# Tuning an antibody against a bacterial nucleotidyl transferase domain protein

The starting design is an antibody Fv set against a bacterial polymerase nucleotidyl transferase domain-containing protein. All structures and outcomes here are computed predictions, not laboratory measurements.

Target: MDNPNLTKNQKAALQGYLGILQRNYQDKILQVVLFGSVARGECDQESDIDLLVVLKNGDRRLRDEISMASFDLILKYDVILSPMVMDRETYEWHKRYKDPLYNSIKKDGIDLWMKR

Starting design: VH: EVKLQESGGGLVQPGGSLKLSCATSGFTSKRGPMYWVRQTPEKRLEWVAYINHYGNFTYYPDTVKGRFTISRDNAKNTLYLQMSRLKSEDTAMYYCARVRLRVGLDYWGQGTTVTVSS VL: DIVLTQSPSSLSASLGDTITITCHASQNGDAIHSWYQQKPGNIPKLLIYKNSNLHTGVPSRFSGSGSGTGFTLTISSLQPEDIATYYCQQHFRLAITFGGGTKLEIK

Here is the predicted structure of the unmutated complex.
């Protein structure tokens, strides 16, 4: 992922988090999308790295685990990494109602998920 | 000027409920994560709830899990703590606090007192 | 859970002294260590974050050090306004643990 406005630490944190998702949760994840100011190229070193993580199944324990894993990268790289984790059904509601989240994803979102 | 103001504290009997509010001003739509932290009469500091900046992920210590619910309304710049099945050990000054990434709890409210006594 | 053992629980010192407060964490990890000052009748204030960084407006006579499980706060050239209770704090991911506090008095 090449965003020219990301710092070295922001890139490392994002790559590290994606690596955790690929290694440990690949079969559980439908999509990972970068959105918000970083996706628009309007970022600096204090910008949130906003990530949508859509799961195939609505497992609350899994959502909490994936959310919690981001804190390891935040600590290691001193960045703001902000995953919004939801199941497929929940994201389909955002799509149906075309709310601000869905509009942001549709307009500016960058798909980061490499399926295997 | 950043300002955090708690409200909703008071005297309540054991088993009762209270809902605390924390109004913020001077912040804009940064959507930072927030904590509720309490200070006991013995002056010990304890966290009681965490919420992420989206409002869709929350976390609690075992001491309050199932009894307390943190929530936020980002359109109103307000943080909430719903407390249920209150116990005498929940007596404390309750603060809302903003977490800055890796800096710590850099903004604290003035606190609101909750007294649980029969 | 992480337990922070802070010592001493209270300390009396003279103006101009240098004092040290210690904090020991029960677990080692990637946890960040912070220090807070609470003056009598006031709310807590952040002094030091990420083990050794001074928060905005904190005088340079305050310093923090340590890594792993052992951390110290040093206050040199004690001033009357340093009368306070000092708390160490560590978090492991989302769980925040505070030390029991050190009440500093100036004699």
């Amino acid at each position: 992922m090449d965003n020219p406005n990301l710092t070295k630490n922001q890139k490392a944190a994002l790559q590290g988090y994606l690596g955790i998702l690929q290694r440990n949760y690949q079969d559980k994840i439908l999509q990972v999308v970068l959105f918000g100011s970083v996706a628009r190229g309007e970022c600096d070193q204090e910008s949130d790295i906003d990530l949508l993580v859509v799961l195939k199944n609505g497992d609350r324990r899994l959502r909490d685990e994936i959310s919690m894993a981001s804190f390891d990268l935040i600590l290691k790289y001193d960045v703001i990494l902000s995953p919004m984790v939801m199941d497929r059904e929940t994201y389909e509601w955002h799509k149906r109602y075309k709310d601000p989240l869905y509009n942001s994803i549709k307009k500016d979102g960058i798909d980061l998920w490499m399926k295997r | 000027e950043v300002k955090l103001q708690e409200s909703g504290g008071g005297l309540v009997q054991p088993g009762g409920s209270l809902k605390l509010s924390c109004a913020t001003s001077g912040f804009t739509s940064k959507r930072g994560p927030m904590y509720w932290v309490r200070q006991t009469p013995e002056k010990r500091l304890e966290w009681v709830a965490y919420i992420n900046h989206y409002g869709n992920f929350t976390y609690y210590p075992d001491t309050v899990k199932g009894r307390f619910t943190i929530s936020r309304d980002n359109a109103k710049n307000t943080l909430y703590l719903q407390m249920s099945r209150l116990k005498s050990e929940d007596t404390a000054m309750y603060y809302c606090a903003r977490v800055r990434l890796r800096v710590g709890l850099d903004y604290w409210g003035q606190g609101t007192t909750v007294t649980v006594s029969s | 859970d992480i337990v922070l053992t802070q010592s001493p629980s209270s300390l009396s010192a003279s103006l101009g002294d240098t004092i040290t407060i210690t904090c020991h964490a029960s677990q080692n990890g990637d946890a960040i260590h912070s220090w807070y000052q609470q003056k009598p009748g006031n709310i807590p204030k952040l002094l030091i974050y990420k083990n050794s960084n001074l928060h905005t407006g904190v005088p340079s006579r305050f310093s923090g050090s340590g890594s792993g499980t052992g951390f110290t706060l040093t206050i040199s050239s004690l001033q009357p306004e340093d009368i306070a209770t000092y708390y160490c704090q560590q978090h492991f991911r989302l769980a925040i643990t505070f030390g029991g506090g050190t009440k500093l008095e100036i004699k």

Numbering runs sequentially along each chain. Heavy-chain Y54 rests against target F35, S82 and M84. Heavy-chain Y50, F57 and Y59 and light-chain L94 line a helical stretch from target D64 to F71. Heavy-chain R100, light-chain K50 and light-chain R93 form salt bridges with target E46, D78 and D72, respectively.

## Step 1

How does the variant with heavy-chain F57S and R100Y stack up against the running best on predicted binding?

Result: Far behind it. Heavy-chain F57 lies against target D64 and S67, while heavy-chain R100 pairs with target E46. The swaps remove a ring and a charge together, and the variant cannot be placed reliably, so neither takes sole blame.

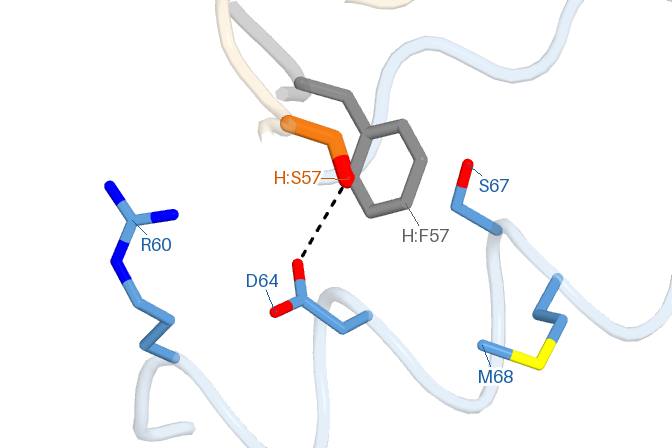
Heavy-chain F57S near target D64 and S67, with the old side chain gray, the new one orange and target residues blue. Each close-up shows one of several predicted models, with close polar atoms joined by dashes; the text goes by what most predictions agree on, which may be fewer bonds.

## Step 2

Is the light-chain R93L variant predicted to outperform the running best at binding?

Result: No, it underperforms badly. The arginine touches target M68 and pairs with D72; with leucine, no dependable pose emerges. Leucine cannot form a salt bridge, which suggests that the link to D72 matters.

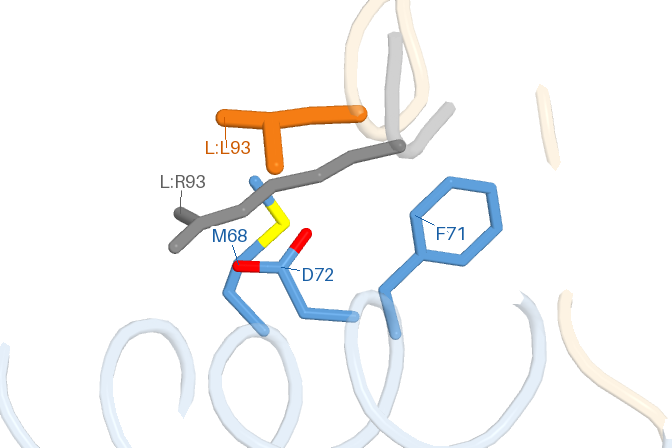
Light-chain R93L near target M68, F71 and D72.

## Step 3

Do heavy-chain N52A and Y54W, with light-chain D30I, leave predicted affinity intact?

Result: No, predicted affinity drops. Heavy-chain Y54 hydrogen-bonds to target D50 and the S82 backbone; tryptophan here loses both bonds and keeps only the M84 contact. The alanine gives up a faint touch on target P83, and the isoleucine only grazes target L75, where aspartate packs.

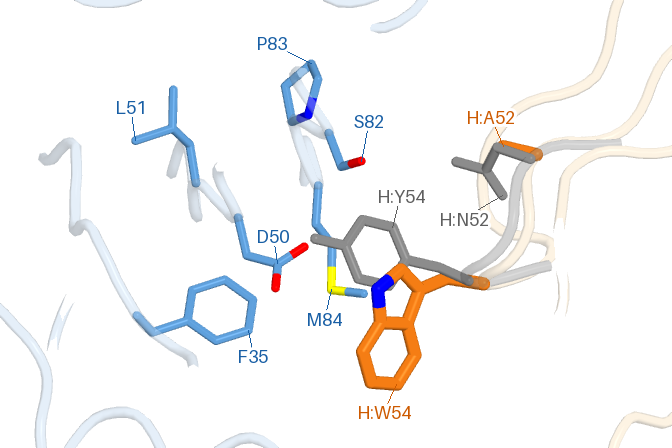
Heavy-chain Y54W and N52A near target D50, S82, P83 and M84.

## Step 4

If the running best acquires heavy-chain R31H and N56W, which way is binding expected to move?

Result: Sharply downward. Heavy-chain R31 has no lasting target contact, and heavy-chain N56 only brushes target M84 and V85. The variant has no trustworthy pose, and these sparse contacts do not explain the fall.

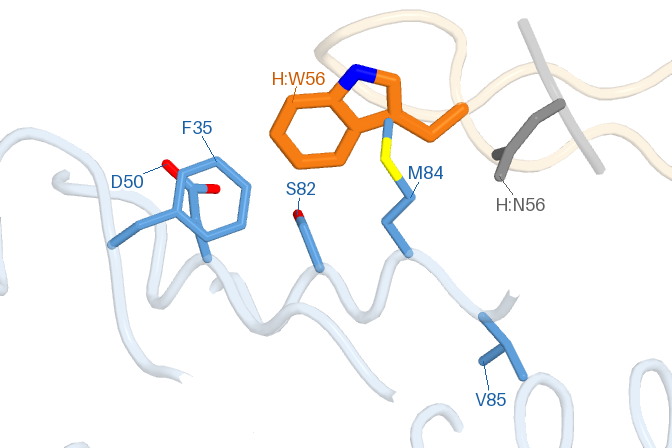
Heavy-chain N56W near target M84 and V85.

## Step 5

Where does heavy-chain Y54F stand against the running best on modelled binding?

Result: Behind it. Phenylalanine still packs against target F35, S82 and M84, but without the hydroxyl it cannot hydrogen-bond to D50 or the S82 backbone. This single swap suggests that the site favors a ring carrying a hydrogen-bond donor.

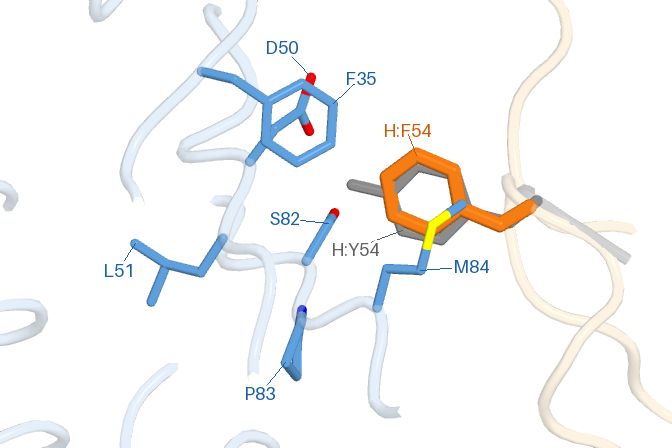
Heavy-chain Y54F among target F35, D50, S82 and M84.

## Step 6

Does heavy-chain L101M with light-chain R93Q outperform the running best at computed binding?

Result: No, it underperforms. Methionine keeps leucine's contact with target I74 but loses I80. Glutamine trades the salt bridge to target D72 for a hydrogen bond and leaves target M68, as does heavy-chain Y59. Either swap could be responsible.

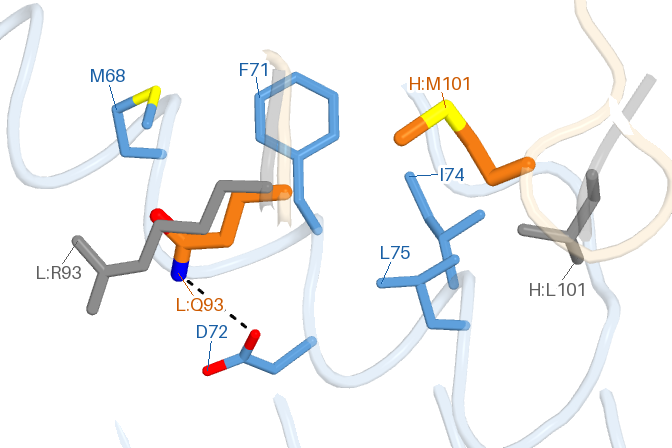
Heavy-chain L101M and light-chain R93Q near target M68, D72 and I74, with the old binder overlaid on the new pose.

## Step 7

Does predicted affinity stay intact with heavy-chain Y59H and L101P plus light-chain L94G?

Result: No, it is predicted to drop steeply. The original side chains together cover target M68, F71, I74 and I80, and the variant finds no convincing placement. Lost hydrophobic packing is a plausible cause, though proline and glycine may also reshape their loops.

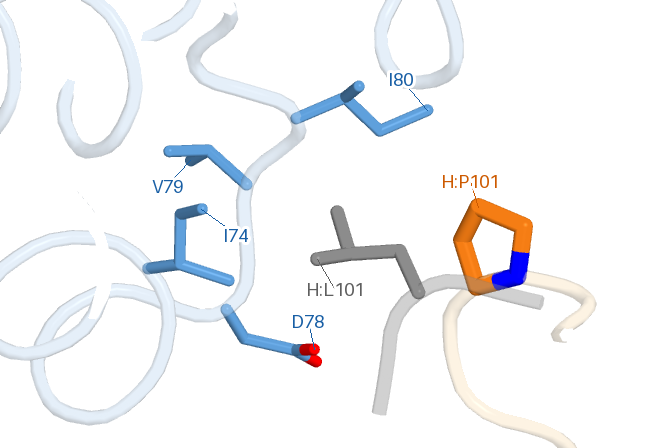
Heavy-chain L101P near target I74 and I80, with the variant overlaid on the earlier design's pose.

## Step 8

With heavy-chain Y54W and L101K, which direction does predicted binding move?

Result: Upward, and both swaps join the running best. This time tryptophan packs against target F35, D50, S82 and M84 and keeps the S82 backbone bond, though not the bond to D50. Lysine leaves target I74, keeps I80 and forms a salt bridge with E46.

Elsewhere, heavy-chain N56 gains a hydrogen bond to the target V85 backbone, while heavy-chain R100 and light-chain K50 lose their salt bridges. The contrast with step 3 suggests that tryptophan's fit depends on the accompanying swaps.

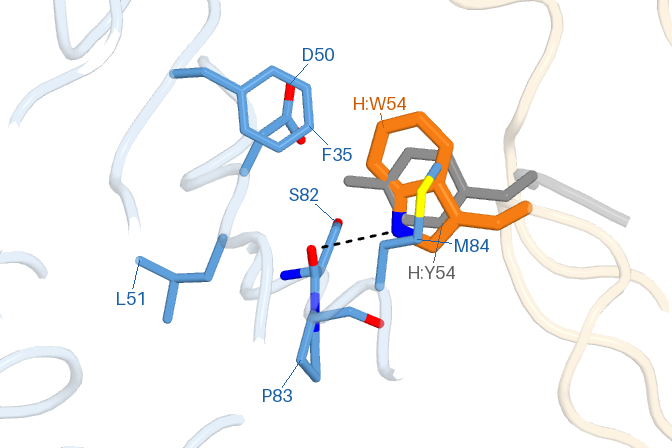
Heavy-chain Y54W among target F35, D50, S82 and M84.

## Step 9

How does light-chain I32Y compare with the running best on predicted binding?

Result: It falls behind. Both side chains lie against target L75, so the cost may arise indirectly. Heavy-chain Y50 loses target F71, and heavy-chain R102 loses its packing and backbone bond with target D78. New links from heavy-chain R100 to target E46 and heavy-chain K101 to the target Q45 backbone apparently do not compensate.

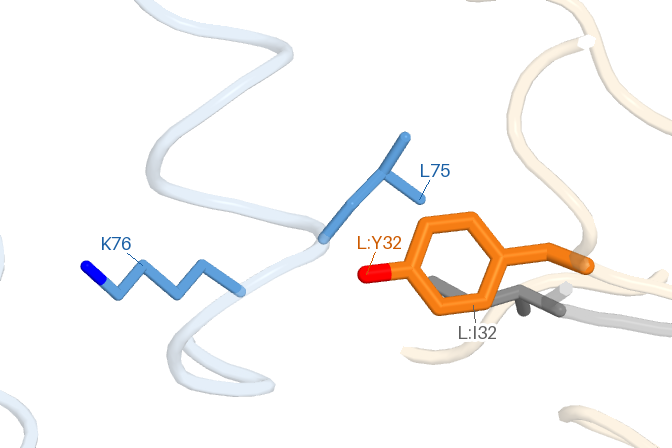
Light-chain I32Y beside target L75 and K76.

## Step 10

Are heavy-chain Y59M and R102D expected to beat the running best at binding?

Result: No, the variant underperforms by a wide margin. In the running best, heavy-chain R102 pairs with target E46 and D78 and packs along I74, V79 and I80. Aspartate loses both salt bridges and touches target F71 and I74, plausibly repelled by the acidic patch. Methionine also makes only glancing contact with target M68, where tyrosine packs.

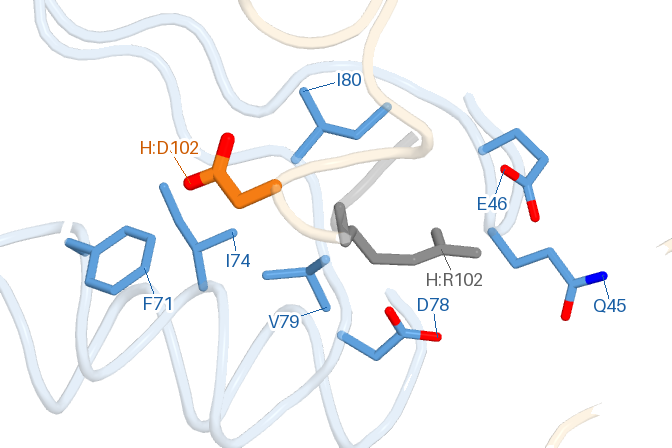
Heavy-chain R102D near target E46, F71, I74 and D78.

## Step 11

Do heavy-chain H53K and light-chain A31K and I32Y leave modelled affinity unchanged?

Result: No, modelled affinity increases, and all three carry forward. Heavy-chain H53 has no stable contact by this stage, whereas lysine forms salt bridges with target D48 and D50. Light-chain position 31 makes no persistent contact before or after, and light-chain Y32 only skims target L75 and D78. Since I32Y alone loses ground in step 9, the new salt bridges are the likeliest explanation, although H53K is not tested alone.

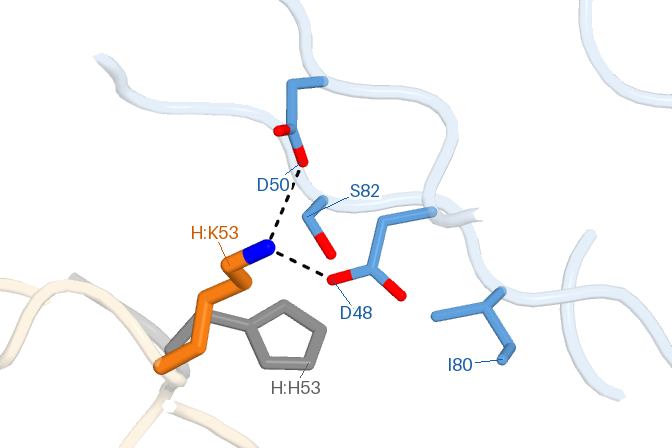
Heavy-chain H53K near target D48 and D50.

## Step 12

If the running best takes on heavy-chain W54I and light-chain D30A, where does predicted binding go?

Result: Far downward. Isoleucine retains only target M84, losing F35, D50 and S82, including the backbone bond. Alanine removes a marginal touch on target L75. The missing ring probably matters more, but the swaps are not separated.

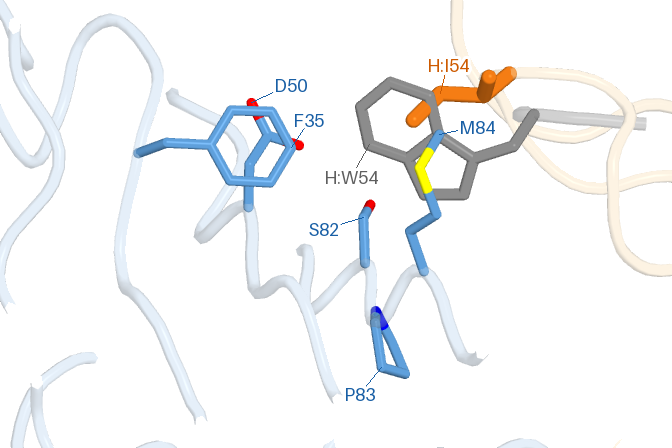
Heavy-chain W54I among target F35, D50, S82 and M84.

## Step 13

How does heavy-chain N56W with light-chain D30M stack up on computed binding?

Result: Behind the running best. Tryptophan reaches target M84 and T90 but gives up the V85 backbone bond, and heavy-chain W54 loses its bond to target S82. Methionine loses the faint contact with target L75. Extra packing seems a poor exchange for these hydrogen bonds.

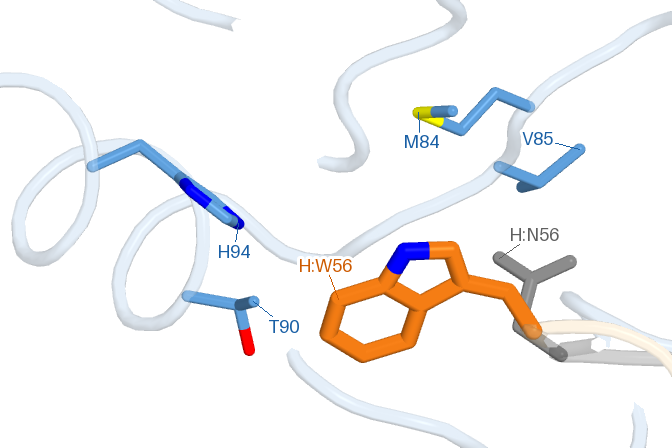
Heavy-chain N56W near target M84, V85 and T90.

## Step 14

Is the heavy-chain N56D variant predicted to outperform the running best at binding?

Result: Yes, it outperforms, and the swap is kept. Aspartate preserves the bond to the target V85 backbone and adds packing against M84. Heavy-chain F57 gains contact with target F71 as light-chain R93 loses it. A compact, charged hydrogen-bond acceptor appears to suit this backbone site.

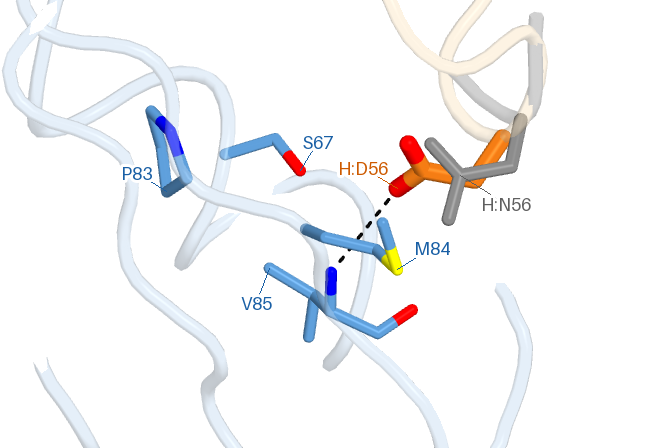
Heavy-chain N56D near target M84 and V85.

## The overall best design

The step 14 design is predicted to bind far better than the start. It carries heavy-chain H53K, Y54W, N56D and L101K, plus light-chain A31K and I32Y. In its confidently modelled interface, light-chain K31 hydrogen-bonds to the target K76 backbone and light-chain K50 again pairs with target D78, while heavy-chain K101 is no longer a main contact.

Final design: VH: EVKLQESGGGLVQPGGSLKLSCATSGFTSKRGPMYWVRQTPEKRLEWVAYINKWGDFTYYPDTVKGRFTISRDNAKNTLYLQMSRLKSEDTAMYYCARVRKRVGLDYWGQGTTVTVSS VL: DIVLTQSPSSLSASLGDTITITCHASQNGDKYHSWYQQKPGNIPKLLIYKNSNLHTGVPSRFSGSGSGTGFTLTISSLQPEDIATYYCQQHFRLAITFGGGTKLEIK

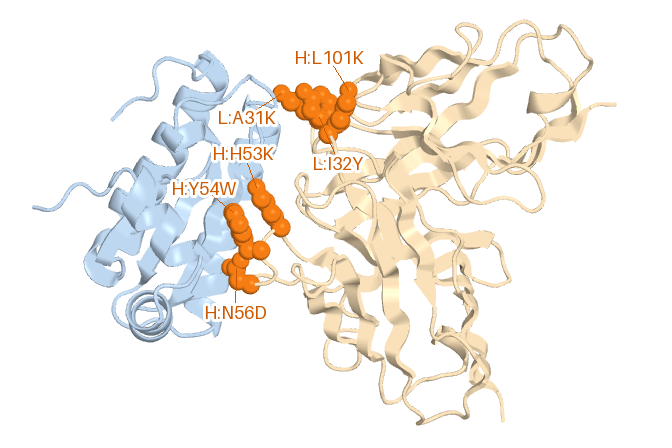
The whole final complex, target pale blue and binder pale orange, with side chains that differ from the start as orange spheres.

## What does this target want from a binder?

The predictions favor three features in the second heavy-chain loop: lysine at 53 facing target D48 and D50, an aromatic hydrogen-bond donor at 54 reaching the target S82 backbone, and a small acceptor at 56 for the target V85 backbone.

They also favor keeping positive charge at heavy-chain 102 and light-chain 93, opposite target D78 and D72. Heavy-chain Y50, F57 and Y59 and light-chain L94 supply hydrophobic cover for target M68 and F71.

Single swaps argue against phenylalanine at heavy-chain 54, leucine at light-chain 93, and tyrosine at light-chain 32 on its own. Combined swaps caution, less directly, against losing the ring at heavy-chain 54, adding bulk at heavy-chain 56, placing an acid at heavy-chain 102, or thinning the hydrophobic cover.